# A nanobody against a Bacillus coahuilensis DUF5082 protein

Our target is a DUF5082 domain-containing protein from Bacillus coahuilensis: MERQLKRRKYLAEAETLEQYVRQLQRSMDDFQDSAVLFQTAHRDYTPGWTGQARDAYESTISELEKSESIVHTVYEELVAEVHEEMDRLRSKAEGLR

We start from this nanobody: QVQLVESGGGSVQAGGSLRLSCAASGKTSRIKTMGWFRQAPGKEREGVAALNTGDGSTYYADSVKGRFTVSLDNAKNTVYLQMNSLKPEDTALYYCAAINVSKYVTLRDYYYYYWGQGTQVTVSA

Here is the predicted structure of the unmutated complex.
């Protein structure tokens, strides 16, 4: 029946998006783990370092921190959009039962 | 790198009470919402209760409103599910789950990324 084929298609699409969001969430965990390691390395080396090269390094670190915050914001927006599309697909499938 | 461990399951007669615990460990600052789900044999998994860890807001399935209460102990990173006036229909494997992105209070299981392994609740007639 055409309705049941379309219903299964919507559910398959929703499942594909679910796999995608799982990968996004895992990638964000890995990104945050890397950021922690970097902060640790930065803290361990900076107390004894001075001069113009140190000042340039600190400016670069500040830009990296801003970039990390932007990545987190974009990630959360993307995940929200994917969840909304999954909701829409599952609602369409329910309407075709 | 977040681990969720449920405890407190067991057997009880109808009308009785149980309190489930879900201890979170690891990088718990990533947890934004915690939820309880359950699955009875031959049925689909369903959402029971959810709690936003930031503002404490909660949401309950209609089938458990007034009987179950979800609460959070921030100091212990532990969420509780107090289950009162238990019915045989509440018999299920209960799961704790958590969301690692922006503030949600939802019973949609596909929003949840971290999952525990479950604790059995059995309610005898």
């Amino acid at each position: 029946m055409e309705r049941q084929l379309k219903r299964r298609k919507y559910l398959a699409e929703a499942e594909t998006l679910e796999q995608y969001v799982r990968q996004l969430q895992r990638s964000m965990d890995d990104f945050q783990d890397s950021a922690v390691l970097f902060q640790t390395a930065h803290r361990d080396y900076t107390p004894g370092w001075t001069g113009q090269a140190r000042d340039a390094y600190e400016s670069t670190i500040s830009e990296l921190e801003k970039s990390e915050s932007i990545v987190h914001t974009v990630y959360e927006e993307l995940v929200a959009e994917v969840h909304e599309e999954m909701d829409r697909l599952r609602s369409k499938a329910e309407g075709l039962r | 790198q977040v681990q969720l461990v449920e405890s407190g399951g067991g057997s009880v007669q109808a009308g009785g009470s149980l309190r489930l615990s879900c201890a979170a460990s690891g990088k718990t600052s990533r947890i934004k919402t915690m939820g309880w789900f359950r699955q009875a044999p031959g049925k689909e998994r369903e959402g029971v209760a959810a709690l936003n860890t930031g503002d404490g807001s909660t949401y309950y399935a209609d089938s458990v409103k007034g009987r179950f209460t979800v609460s959070l102990d921030n100091a212990k990173n532990t969420v509780y599910l107090q289950m009162n006036s238990l019915k045989p229909e509440d018999t299920a494997l209960y799961y704790c789950a958590a969301i690692n992105v922006s503030k949600y209070v939802t019973l949609r299981d596909y929003y949840y990324y971290y999952w525990g392994q479950g604790t059995q609740v059995t309610v005898s007639a």

The site is helical and rich in acids. The binder's CDR1 meets target residues D29, Q32 and D33, while its CDR3 stretches from the target's E18, Q25 and D29 across to E76, H83 and D87. Numbering runs sequentially along each chain. Every structure and binding effect we discuss is inferred by computation, and none has been observed. Each trial builds on the current lead, the best design so far, and is compared with it.

## CDR3 and the surface around D87

Trial 1 is R108K/Y110R, in CDR3, and predicted affinity is maintained. Lysine preserves the salt bridge to the target's D87. At binder position 110, tyrosine packs against target E18, M86, D87 and R90 and hydrogen-bonds to D87. Arginine gives up most of that and pairs with E18, but brings its charge close to R90. Gains and losses may cancel, and we keep the starting design.

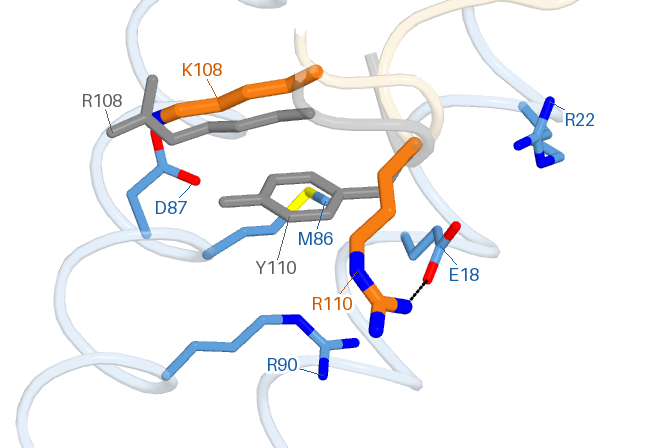
R108K/Y110R beside target E18, M86, D87 and R90, with old side chains in gray, new ones in orange and target residues in blue. Only one of the repeated predictions is pictured each time, with dashes for its possible hydrogen bonds; only those that persist from model to model count as bonds in the text.

Trial 2 pairs R108K with Y111F, and the modelled interface is plausibly far less stable. No reliable pose emerges. The binder's Y111 rests on target H83 and hydrogen-bonds to D87, which phenylalanine's side chain cannot do. Since R108K has just been tolerated, suspicion falls on the missing hydroxyl.

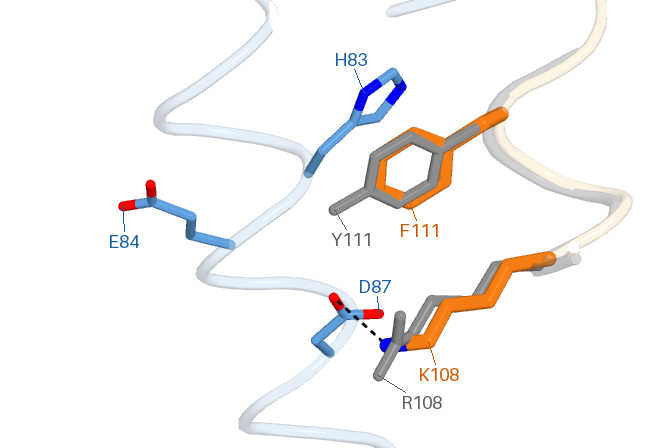
R108K/Y111F near target H83, E84 and D87.

Trial 3 combines R30W in CDR1 with S102L/Y113W in CDR3, and appears to compromise predicted binding severely. In the current lead, R30 forms salt bridges with target D29 and D33, S102 bonds through its backbone to target E76, and Y113 lies along target R22, Q25 and R26. Greasier side chains may suit this polar surface poorly, but without a dependable pose we cannot single one out.

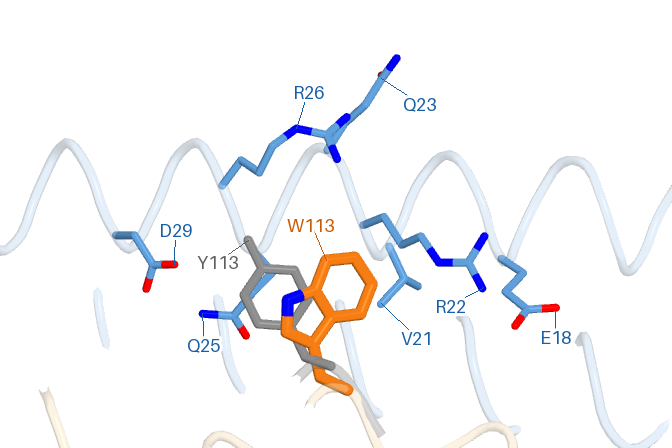
Y113W among target R22, Q25, R26 and D29.

In trial 4, R30K/Y110A/Y111N, computed affinity decreases, and the binder's placement becomes uncertain. Lysine keeps the charge that faces target D29 and D33. The other mutations remove the rings that cover target H83, M86 and D87, a likely cost, although the trial does not separate them.

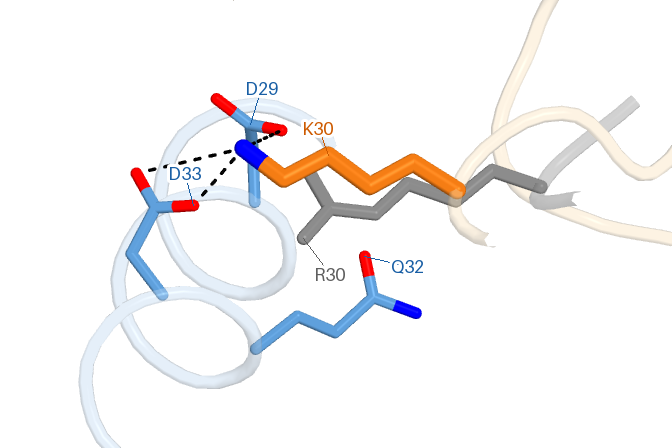
R30K near target D29, Q32 and D33.

After trial 5, S102R/Y104H/Y111S in CDR3, the predicted interface is plausibly much less stable, with no settled pose. The binder's Y104 only grazes target A80 and H83, so it has little contact to lose. Serine probably cannot reach across H83 to D87 as Y111 does, and arginine adds bulk beside the target's E76. Either could matter.

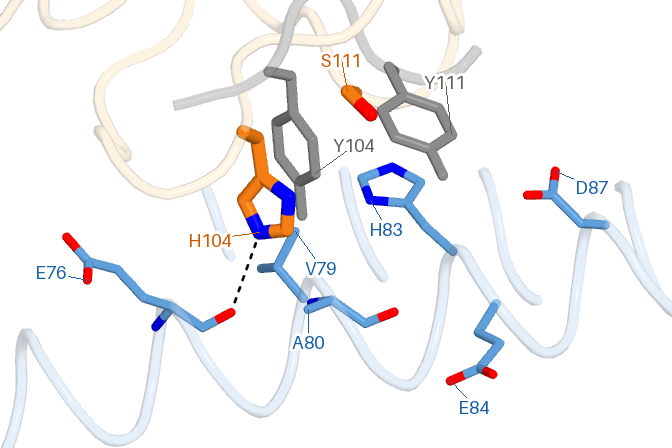
Y104H/Y111S near target A80, H83, E84 and D87.

## CDR1 and CDR3 around D29

Trial 6, R30Y/Y114W, appears to boost modelled binding. In CDR1, position 30 gives up its salt bridges to target D29 and D33; the tyrosine packs on Q32 and H72 and hydrogen-bonds to E68. At the end of CDR3, tryptophan packs against D29 where tyrosine offered a hydrogen bond. Meanwhile the binder's K27 adds a salt bridge to D29, so that acid still has a positive partner. The rings may help by covering more surface, but we can only credit the pair. This becomes the current lead.

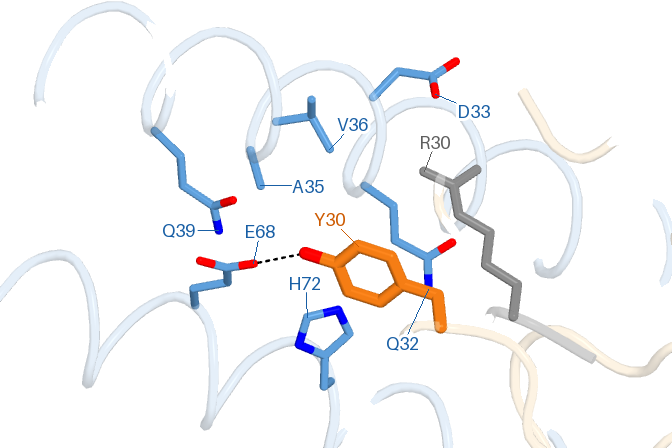
R30Y among target Q32, D33, E68 and H72.

Trial 7 tests Y111F alone, and predicted affinity drops sharply, leaving no trustworthy pose. Phenylalanine retains the ring that sits on target H83 and the backbone that bonds to Q25. Only the hydroxyl goes, so its hydrogen bond to the target's D87 looks important in this design.

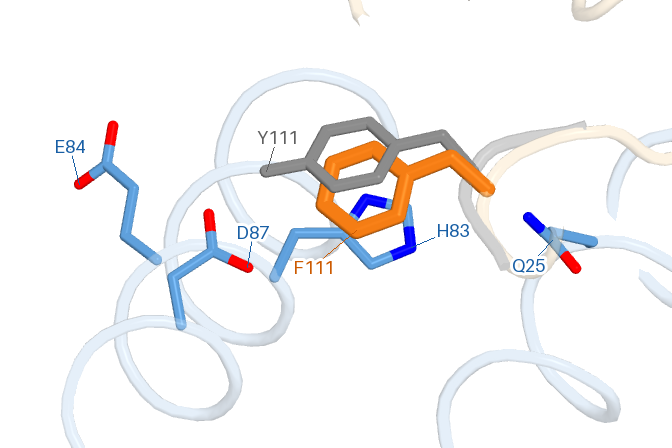
Y111F overlaid on the earlier design's pose, near target Q25, H83 and D87.

With trial 8, K27Q in CDR1, the computed interface is plausibly less stable. Lysine forms salt bridges with target D29 and D33, bonds to the backbone of D29, and packs along Q32 and D33. Glutamine merely rests against the target's V36. A neutral amide seems a poor substitute for a positive charge beside these acids.

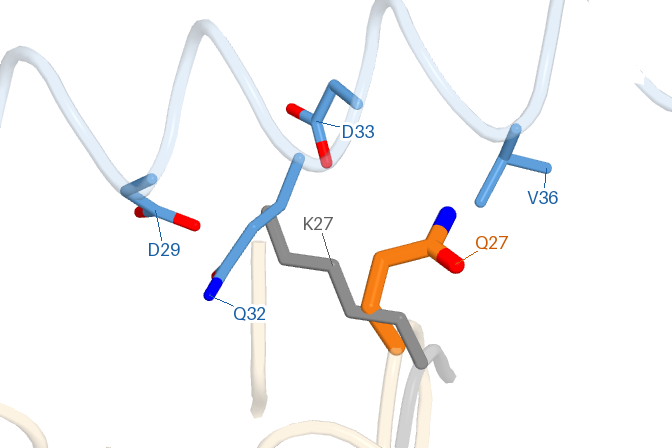
K27Q near target D29, Q32, D33 and V36.

Trial 9, W114R, appears to undermine predicted binding badly. You might expect arginine to pair with the target's D29, yet no convincing pose forms. The broad ring that packs on D29 may be worth more than a complementary charge, especially with the binder's K27 already supplying one.

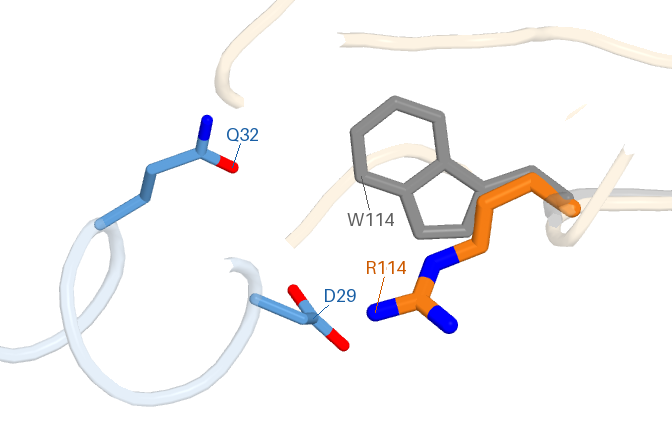
W114R overlaid on the earlier design's pose, beside target D29 and Q32.

In trial 10, Y112D in CDR3, expected affinity falls steeply and the pose is unresolved. The binder's Y112 meets the target only through a backbone hydrogen bond to R22, which aspartate could also make, so the contacts do not explain this. Perhaps the ring supports the loop, or extra negative charge is unwelcome near an acidic surface.

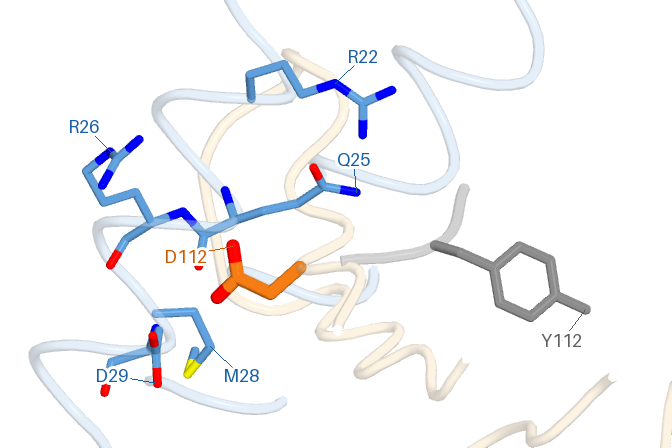
Y112D overlaid on the earlier design's pose, near target R22, Q25 and R26.

## CDR3 near Q25 and E76

Trial 11 makes I99V, at the start of CDR3, and the modelled interface is plausibly more stable. Isoleucine has no persistent target contact, and valine only brushes the target's Q25. Next door, however, the binder's N100 trades a bond to the backbone of Q25 for hydrogen bonds to target Q32, H72 and Y75, while Y30 and V101 shed some packing. Trimming a methyl group may let the loop settle differently. We carry I99V forward.

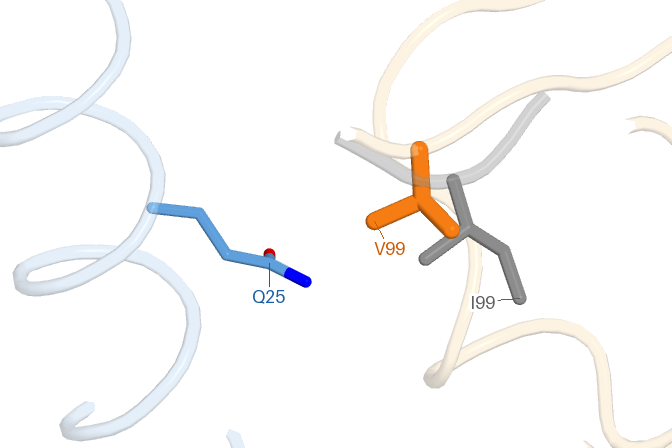
I99V beside target Q25.

Trial 12, Y30S/V101T/Y111N, appears to compromise computed binding heavily, and yields no credible pose. In the current lead, Y30 packs on target Q32, V36 and E68, V101 on target Y75 and E76, and Y111 on target H83. Each replacement is smaller or more polar, so lost packing is a reasonable explanation, though we cannot divide the blame.

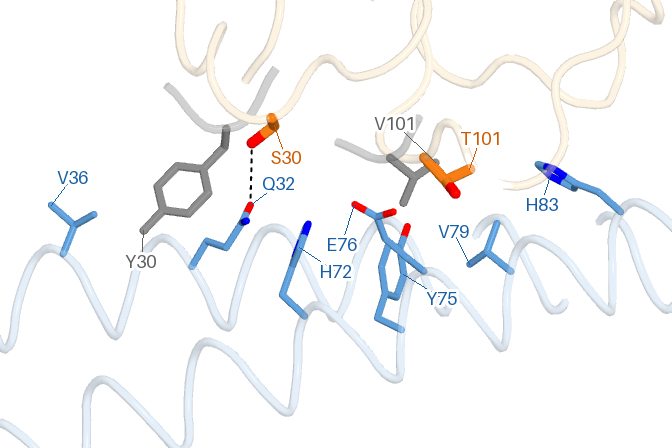
Y30S/V101T near target Q32, V36, Y75 and E76.

For trial 13, S102D, predicted affinity decreases greatly, with no well-defined pose. The backbone of the binder's S102 hydrogen-bonds to target E76, and aspartate would put a negative charge right beside that glutamate. Repulsion is plausible, but the earlier leucine and arginine variants also fared poorly, so size may matter too.

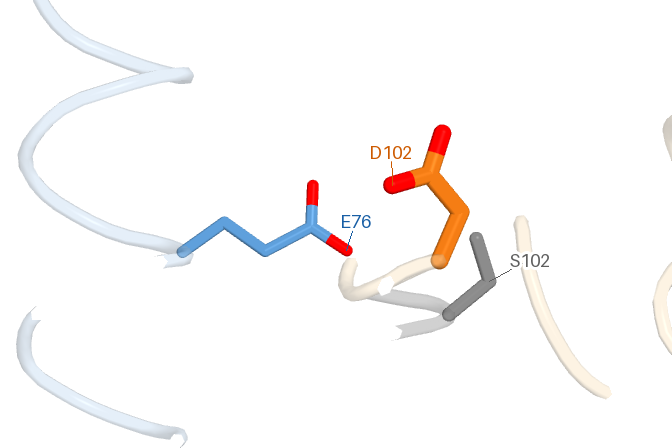
S102D overlaid on the earlier design's pose, beside target E76.

Trial 14 is S102Y/Y111T, and the predicted interface is plausibly far less stable. Position 102 keeps its backbone bond to target E76, and threonine still touches target H83, so local contacts explain little. Farther away, the binder loses the K27 salt bridge to target D29 and the Y30 hydrogen bond to target E68, despite some new CDR3 packing. A shift in the loop may unsettle CDR1.

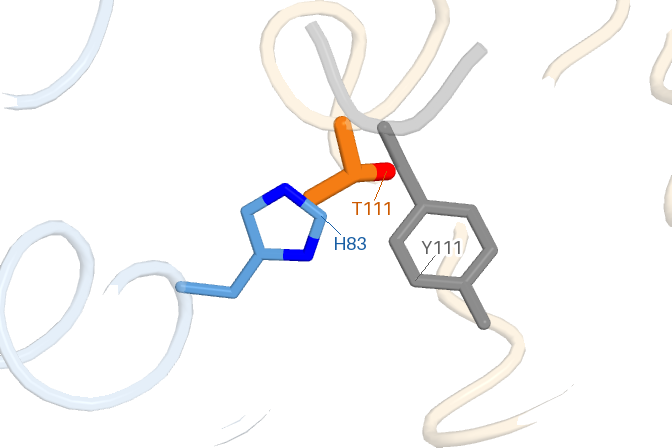
Y111T against target H83.

## The acidic patches at D29 and E84

Trial 15, K27H, appears to weaken modelled binding drastically, and the binder finds no clear placement. Histidine is shorter than lysine and mostly uncharged at neutral pH, so it is unlikely to sustain the salt bridges to target D29 and D33. That agrees with what we saw for glutamine.

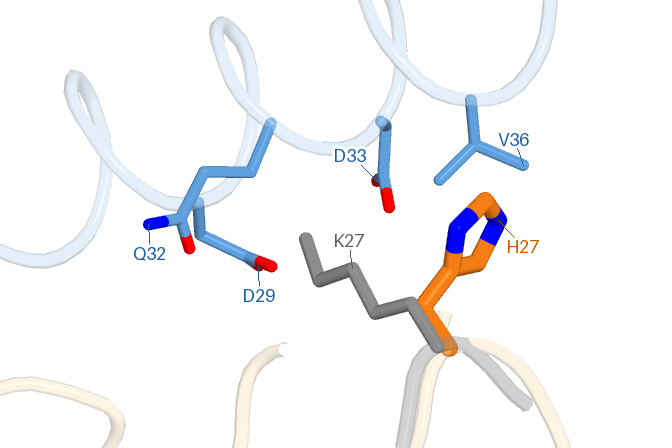
K27H overlaid on the earlier design's pose, near target D29, Q32 and D33.

In trial 16, V99A/W114E, computed affinity is much lower, again without a reliable pose. Alanine trims a residue that hardly reaches target Q25, while glutamate replaces the ring on target D29 with a like charge. The lost ring is the likelier culprit, given the arginine result, but V99A is not tested alone.

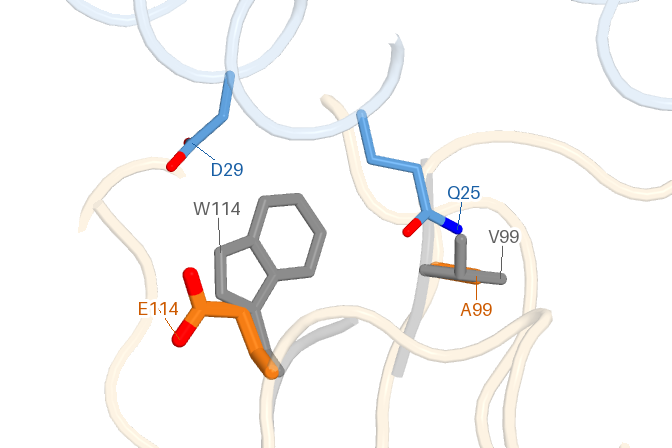
V99A/W114E overlaid on the earlier design's pose, near target Q25 and D29.

Trial 17 joins G54V in CDR2 to Y104N/R108A in CDR3, and the modelled interface is plausibly more stable. Position 104 exchanges packing on target A80 for a hydrogen bond to E84, a natural partner for an amide. Position 54 has no lasting target contact before or after. Alanine gives up the salt bridge to target D87, and the binder's D109 comes close to the like-charged target E18. The new bond may outweigh these costs, but no mutation is isolated. All three enter the current lead.

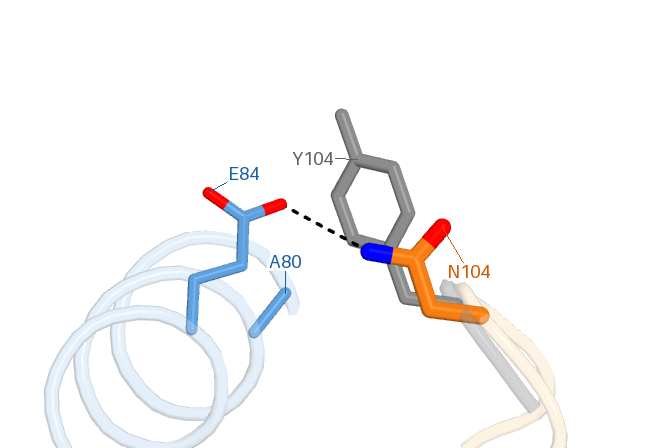
Y104N near target A80 and E84.

Trial 18, K27S/D109I/Y112G, appears to impair predicted binding severely, leaving the pose undetermined. Isoleucine would remove the unfavorable charge near target E18. But serine forfeits the salt bridges to target D29 and D33, and glycine may loosen CDR3, even though Y112 now makes no steady contact. Any benefit from D109I is hidden.

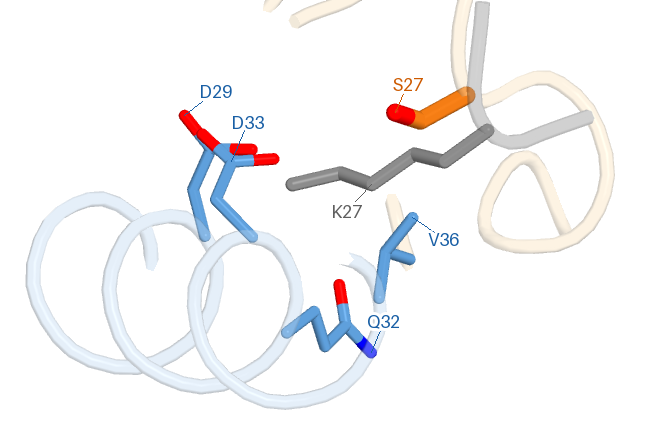
K27S near target D29, Q32 and D33.

In trial 19, W114N, expected affinity decreases sharply. Tryptophan packs on target D29, whereas asparagine holds no consistent contact. The binder's K27 also loses its salt bridge to D29 and its packing on Q32, and new contacts elsewhere evidently do not compensate. The ring may help organize this whole patch.

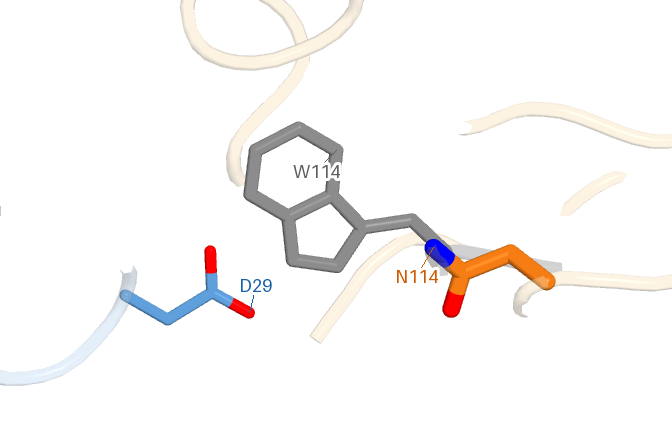
W114N beside target D29.

## What this target wants

The best design overall comes from trial 17 and carries R30Y/G54V/I99V/Y104N/R108A/Y114W. Its interface is modelled with confidence, and it is predicted to bind far better than the start.

Here is its sequence: QVQLVESGGGSVQAGGSLRLSCAASGKTSYIKTMGWFRQAPGKEREGVAALNTVDGSTYYADSVKGRFTVSLDNAKNTVYLQMNSLKPEDTALYYCAAVNVSKNVTLADYYYYWWGQGTQVTVSA

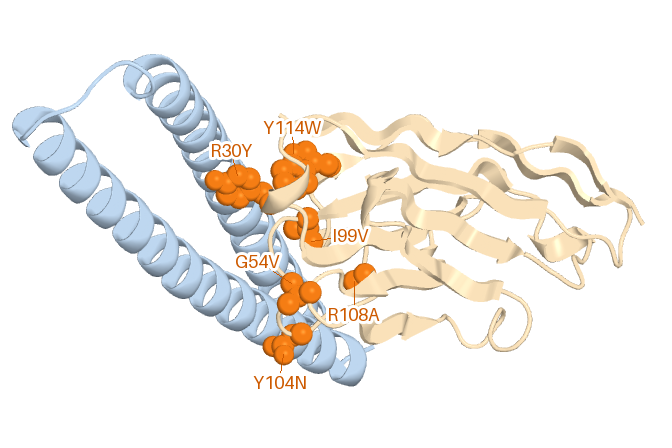
The final complex, with the target in pale blue, the binder in pale orange and side chains that differ from the start as orange spheres.

Around the target's D29, Q32 and D33, the predictions favor a long, positive side chain at binder position 27 and an aromatic ring at 114. Tyrosine at 30, which arrives together with that tryptophan, reaches target E68, and the binder's Y113 lies across target Q25, R26 and D29.

In the middle of the site, they favor valine over isoleucine at binder position 99, with N100 hydrogen-bonding to target Q32, H72 and Y75, and V101 packing on Y75 and E76. The backbones of the binder's S102 and K103 hold target E76, and no variant replacing that small serine keeps pace.

Toward the target's H83 and D87, they favor tyrosine at binder position 111, although its hydroxyl bond to D87 is absent from the final model. The binder's Y110 bonds to D87 and packs nearby, with arginine tolerated there in one pairing. Asparagine at 104 suits target E84, and the salt bridge from 108 seems dispensable, though both conclusions rest on one combined trial.

The predictions argue against neutralizing binder position 27, removing the ring at 114, stripping the hydroxyl from Y111, or placing acids at 102 or 112. Even on this acidic target, a positive charge seems to help only where it fits.